The target is the UPF0342 protein LOT_0200 from Lentilactobacillus.

Target sequence: MNEKMTATTNQLQAELIASDEFTEIQAAYEELKKNLDDYKVFNDFQHAQQNLQQKQMQGVQPTQEEIQNIQAIAGKMRDSKPISELMTKEKALSQLLSDINETVTKPISDLYKS

Starting binder: SELASVLRAIPIVLNNNYPASYYYTFRVPVLFEEVQDNEDAKKELEELVEKFFDAADSGNYKEAKKILDEIVDLGENS

Computed backbone of the complex, before any changes:
């Protein structure tokens, strides 16, 4: 990646870090850490989600036990206010990332529309 | 199971959008559980899941994401 493109990308990162979406998720994550039981449940979720993603990249089907496990973890997260609030902020940040990606990649998509 | 198939497709449809992947991997299993005792909601979920896979298999990931939002919103009406 050339120097000009690197500089522009670093500026975009700085704007992301300063955004409401990012700062609100940071605050929600710090609140979550104050409740050790909820923090453990969220860590279990992260590990389960990472396992699903890795199996997807390998073309391996998740087991029935793994699906039951993530469903049980998701239930605990629904019952946790700090986790549910964090997940709301995750959705908001996801939209910002989607907008950035769509803007950056639109010329590529447009190139193949003829 | 349908849940397993949907969860497997979420990271592909969302292509490196980790916050979105976390959100839908959380919300979709909760919704699948919530509709178990409501036959109308369960039927609607089955129809949305079919549409989701039709879009995902065609590479129409924008449409597949919209359908994930429709699936999650189904719980707000039940």

All structures and shifts in binding described here are computed predictions, unconfirmed by measurement.

The Y18F+E34L+K62R variant of the binder is predicted to lose much of its affinity. In the starting design, Glu34 forms a salt bridge with target Arg78, which leucine cannot do, while Tyr18 and Lys62 only graze the target. The variant yields no reliable docked structure, so the cause stays uncertain.

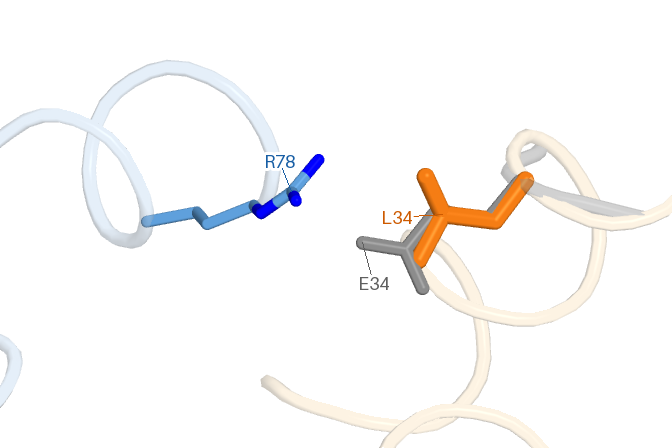
E34L overlaid on the starting pose near Arg78, with the old side chain gray, the new one orange and the target blue. Here and below, any dashes link polar atoms that lie close in one sampled model; some don't hold up in repeat predictions, and the text doesn't count them.

Should P11F be made, recognition of the target is expected to improve greatly. Pro11, in the binder's first helix, hardly reaches target Gln53, whereas phenylalanine lies against Gln49, Leu52, Gln53 and Gln56. The broad ring probably covers the leucine and the glutamines' nonpolar stems. This variant becomes the parent for further changes.

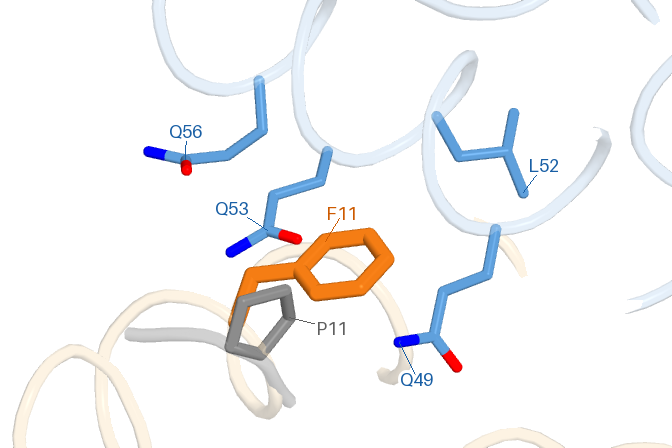
P11F with target Gln49, Leu52, Gln53 and Gln56.

When L3K+F26K is introduced into the parent, predicted binding is sharply weakened. Leu3's contacts with target Ile67 and Gln71 vanish. Lys26, in the second helix, finds a salt bridge to target Glu90 but gives up the phenylalanine's contacts with Ala74 and Arg78, and the binder shifts. Charge seems a poor substitute for nonpolar packing at one or both sites.

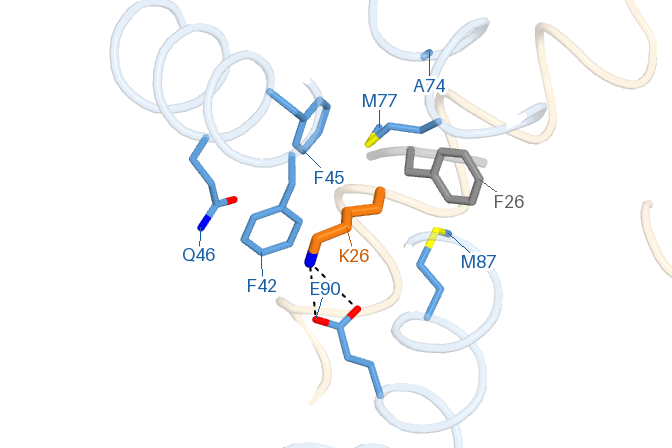
F26K among target Phe42, Phe45, Ala74, Met77, Met87 and Glu90.

In terms of modelled binding, I12F+F26L+V30W is a long step backward. The parent's Ile12 rests on target Gln56, Val30 on Ala74 and Arg78, and Phe26 in a largely hydrophobic patch around Phe45, Met77 and Met87. Resizing these side chains may spoil the fit, but no dependable pose emerges to show how.

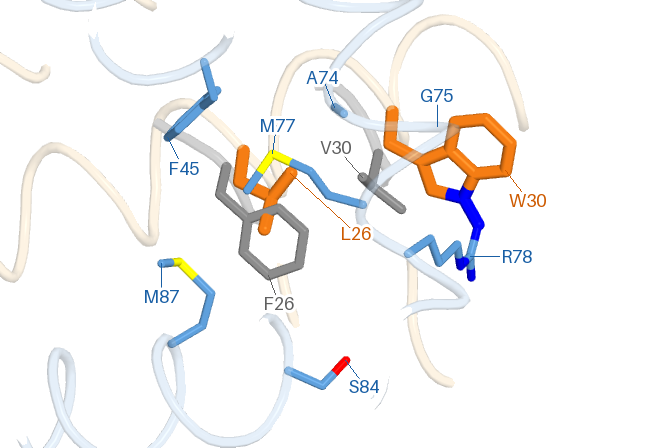
F26L and V30W near target Phe45, Ala74, Met77, Arg78 and Met87.

The S21M+P29I variant gains predicted affinity. Position 21 trades hydrogen bonds to target Glu90 and Ser94 for packing against Gln53. Position 29 loses a backbone hydrogen bond to target Gln71, but isoleucine spreads across Ile70, Gln71 and Ala74. Added nonpolar contact, or removing a proline from the helix, could explain the gain. Both changes enter the parent.

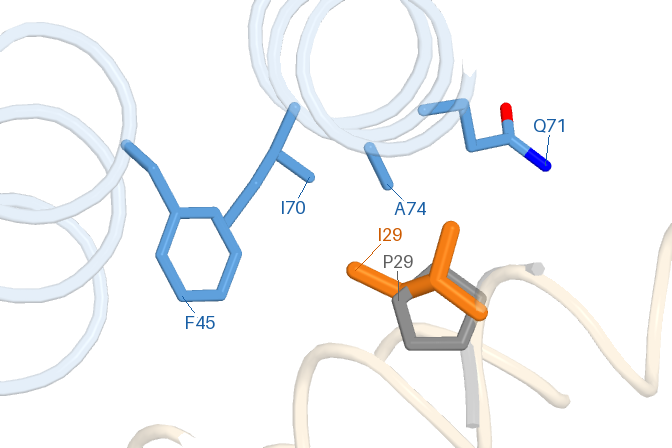
P29I with target Phe45, Ile70, Gln71 and Ala74.

Should I12K+P19L be made, recognition is predicted to deteriorate. Lys12 only brushes target Gln56, where isoleucine sat firmly. Leu19 keeps the proline's contacts with target Glu90 and Leu93 but drops Ser94 and Leu97. Either loss of packing could be responsible.

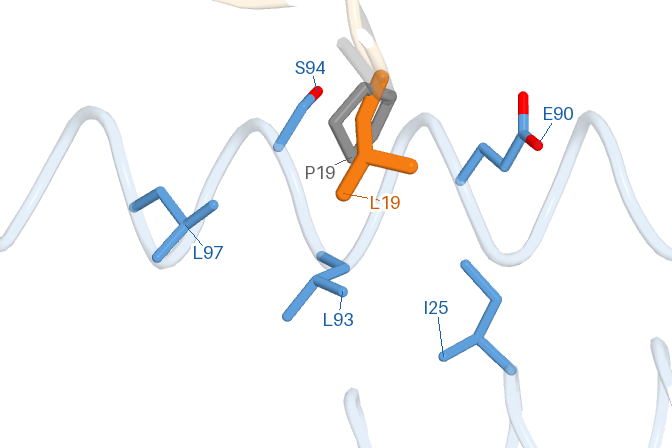
P19L with target Ile25, Glu90, Leu93, Ser94 and Leu97.

Introducing E39P leaves computed binding essentially unchanged. This position in the binder's third helix makes no lasting target contact as either glutamate or proline, which probably explains the indifference. The parent keeps Glu39.

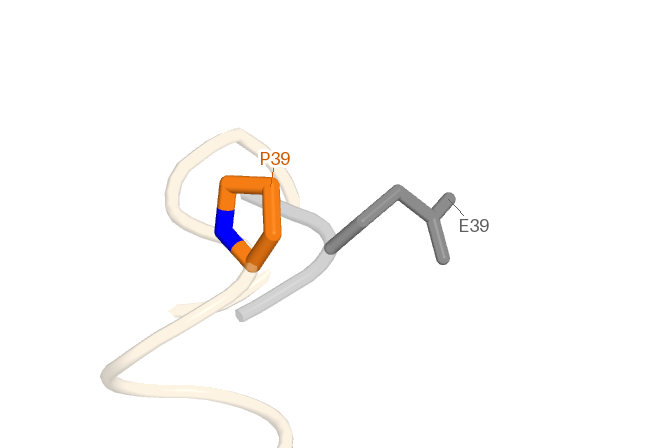
E39P, with no target residue close enough to draw.

For predicted binding, F11H is a step backward from the parent. Histidine still touches target Leu52 and Gln53 and hydrogen-bonds to Gln49, but no longer covers Gln56, and binder Thr25 loses its own bond to Gln49. The site appears to prefer a larger, less polar ring.

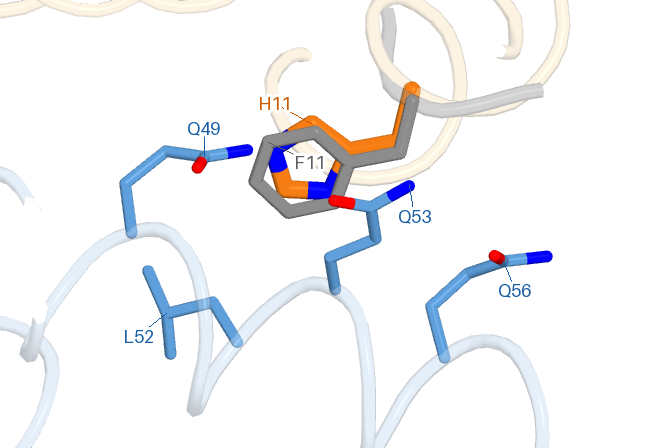
F11H with target Gln49, Leu52, Gln53 and Gln56.

The P19L+Y22Q+L31A variant is expected to gain affinity. Gln22 keeps the tyrosine's hydrogen bond to target Gln46, adds one to Glu90 and reaches Phe42; a flexible amide plausibly suits this mix of polar and aromatic neighbors. Leu19 exchanges target Leu97 for Ile25, while position 31 stays off the interface. Since P19L also appeared in a weaker variant, its own worth is unresolved. All three changes are carried forward.

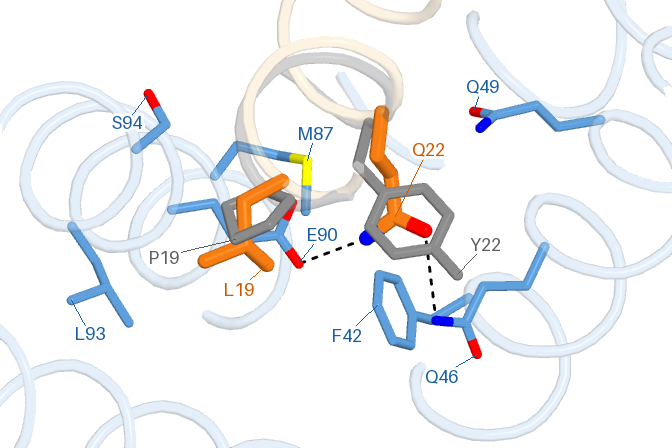
Y22Q and P19L near target Phe42, Gln46, Gln49, Glu90, Leu93 and Ser94.

Should L7K be made, predicted recognition falls steeply. Leu7 only skims target Leu52 and Ile67, and lysine makes similarly faint contact with Gln49 and Leu52. Yet binder Phe11 loses target Leu52, and Ile12 and Met21 also lose packing. The leucine may support neighboring contacts that a charged side chain unsettles.

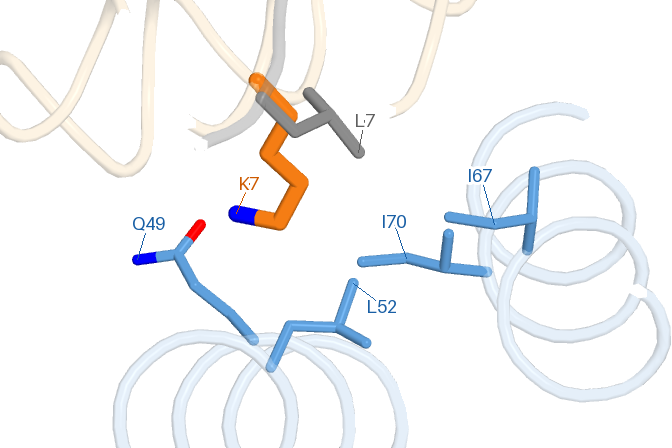
L7K with target Gln49, Leu52, Ile67 and Ile70.

When L19F+A20E+M21Q is introduced, modelled binding is weakened. Phe19 misses target Ile25 and Leu93, both of which leucine reached, suggesting a poorer shape match. Gln21 loosens methionine's hold on target Gln53, and Glu20, like the alanine, remains peripheral. Binder Asn17 also loses its hydrogen bond to the backbone of target Ser94.

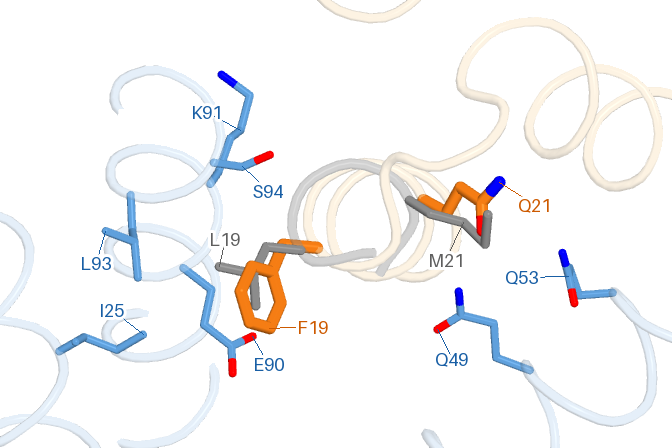
L19F and M21Q near target Ile25, Gln53, Glu90, Leu93 and Ser94.

In terms of expected binding, F11V+A20Q+Y23W is a major setback. Val11 retains target Gln53 and Gln56 but not Gln49 or Leu52. Gln20 settles against target Ser94, and Trp23 meets Met87 and Lys91 as tyrosine did. Given the earlier single changes at position 11, the missing ring is a likely contributor.

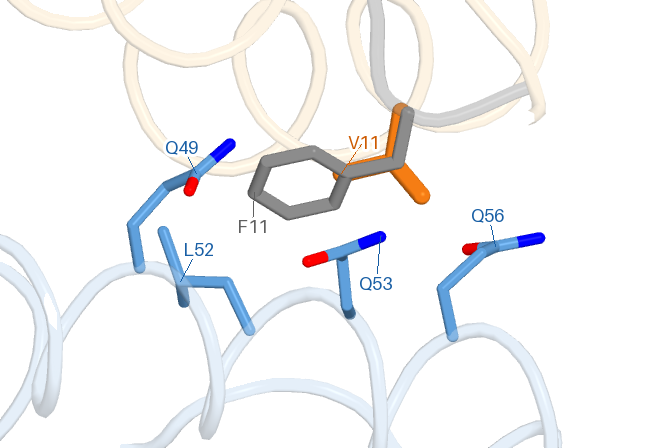
F11V with target Gln49, Leu52, Gln53 and Gln56.

The M21H+E34W+K65Q variant suffers a large predicted loss of affinity. His21 keeps target Gln53 and adds hydrogen bonds to Gln49, but binder Phe11 slips off Gln49 and Leu52, perhaps crowded out. Trp34 forfeits the salt bridge to target Arg78, and Gln65 the lysine's hydrogen bond to Gln95. Any of these could matter.

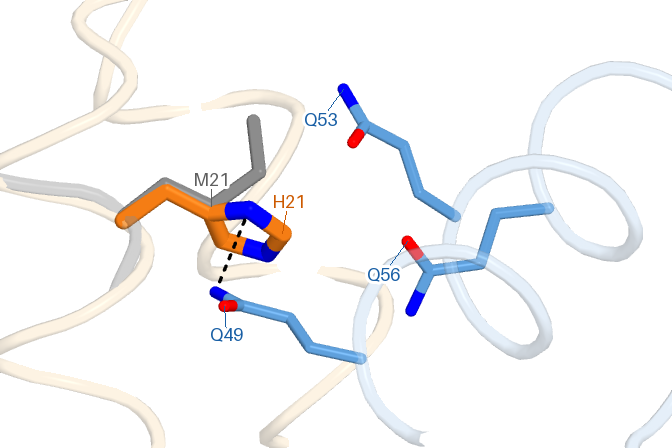
M21H with target Gln49, Gln53 and Gln56.

With T25P+E34D, recognition is expected to deteriorate severely. Asp34 preserves the salt bridge to target Arg78, but Pro25 scarcely meets Phe45 and Gln49, where threonine packed. Proline lacks a backbone NH and may distort the second helix, which would fit binder Asn17 losing target Ser94 and Leu19 losing Ile25.

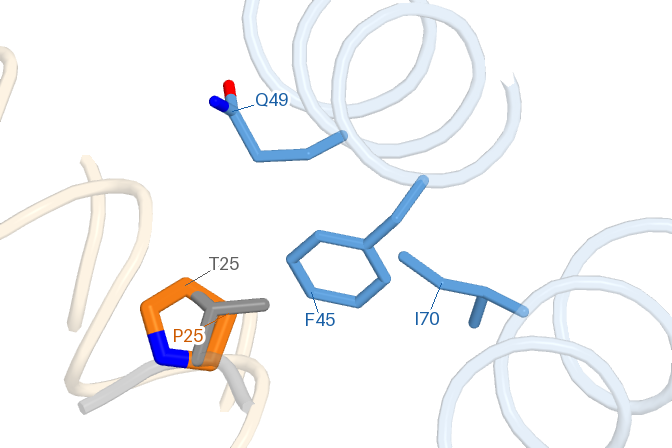
T25P with target Phe45, Gln49 and Ile70.

When A20D+F26L+I29F goes into the parent, computed binding is greatly weakened. Asp20 hydrogen-bonds to target Ser94, while binder Asn17 loses its bond there. Leu26 keeps the phenylalanine's hydrophobic partners but misses target Arg78, and Phe29 touches the same residues as isoleucine. These modest differences do not readily explain so large a drop.

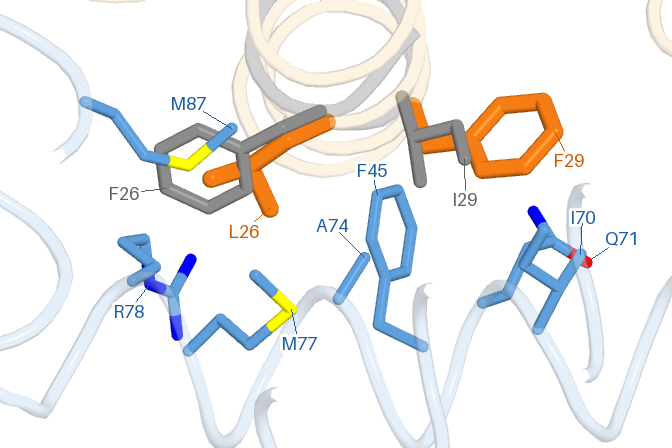
F26L and I29F near target Phe45, Ile70, Gln71, Ala74, Met77, Arg78 and Met87.

For predicted binding, Q22Y+Y24A is a big step backward. The restored tyrosine hydrogen-bonds to target Gln50 instead of Gln46 and Glu90, and leaves Phe42. Ala24 gives up a faint touch on target Lys91. This hints that glutamine suits position 22 better alongside Leu19, though Tyr24 may have a structural role of its own.

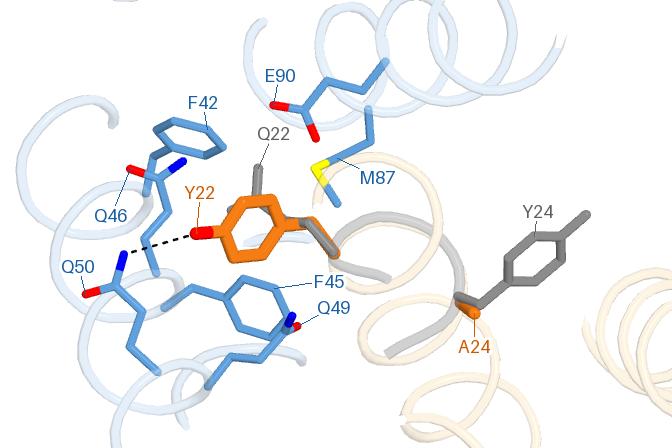
Q22Y and Y24A near target Phe42, Gln46, Gln50 and Glu90.

The best design overall carries P11F+P19L+S21M+Y22Q+P29I+L31A. It is predicted to bind far better than the starting binder, with a confidently modelled interface.

Final binder: SELASVLRAIFIVLNNNYLAMQYYTFRVIVAFEEVQDNEDAKKELEELVEKFFDAADSGNYKEAKKILDEIVDLGENS

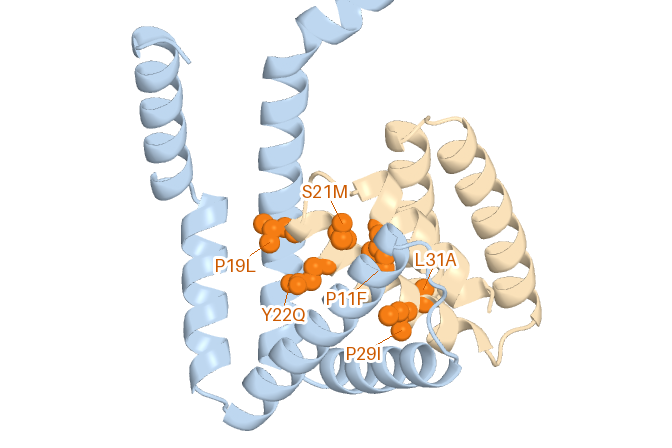
The final complex, with the target pale blue, the binder pale orange and the changed side chains as orange spheres.

The predictions favor broad nonpolar coverage of this target's helices. The clearest preferences, each tested alone, are a large hydrophobic ring at binder position 11, over target Leu52 and the surrounding glutamines, and leucine rather than lysine beside it at position 7. Combined changes also point to Phe26 against target Phe45, Met77 and Met87, Ile29 against Ile70 and Ala74, and Met21 against Gln53. The favored design rounds out this surface with Leu19 against target Ile25 and Leu93, and Thr25 on Phe45.

Its polar contacts include an amide at binder position 22 linking target Gln46 and Glu90, Asn17 bonded to the backbone of Ser94, and an acid at position 34 facing Arg78. The predictions argue against lysine at nonpolar packing sites, a smaller side chain at position 11 and, more tentatively, proline at position 25. A new hydrogen bond or salt bridge is no assurance of better predicted binding when it costs existing packing.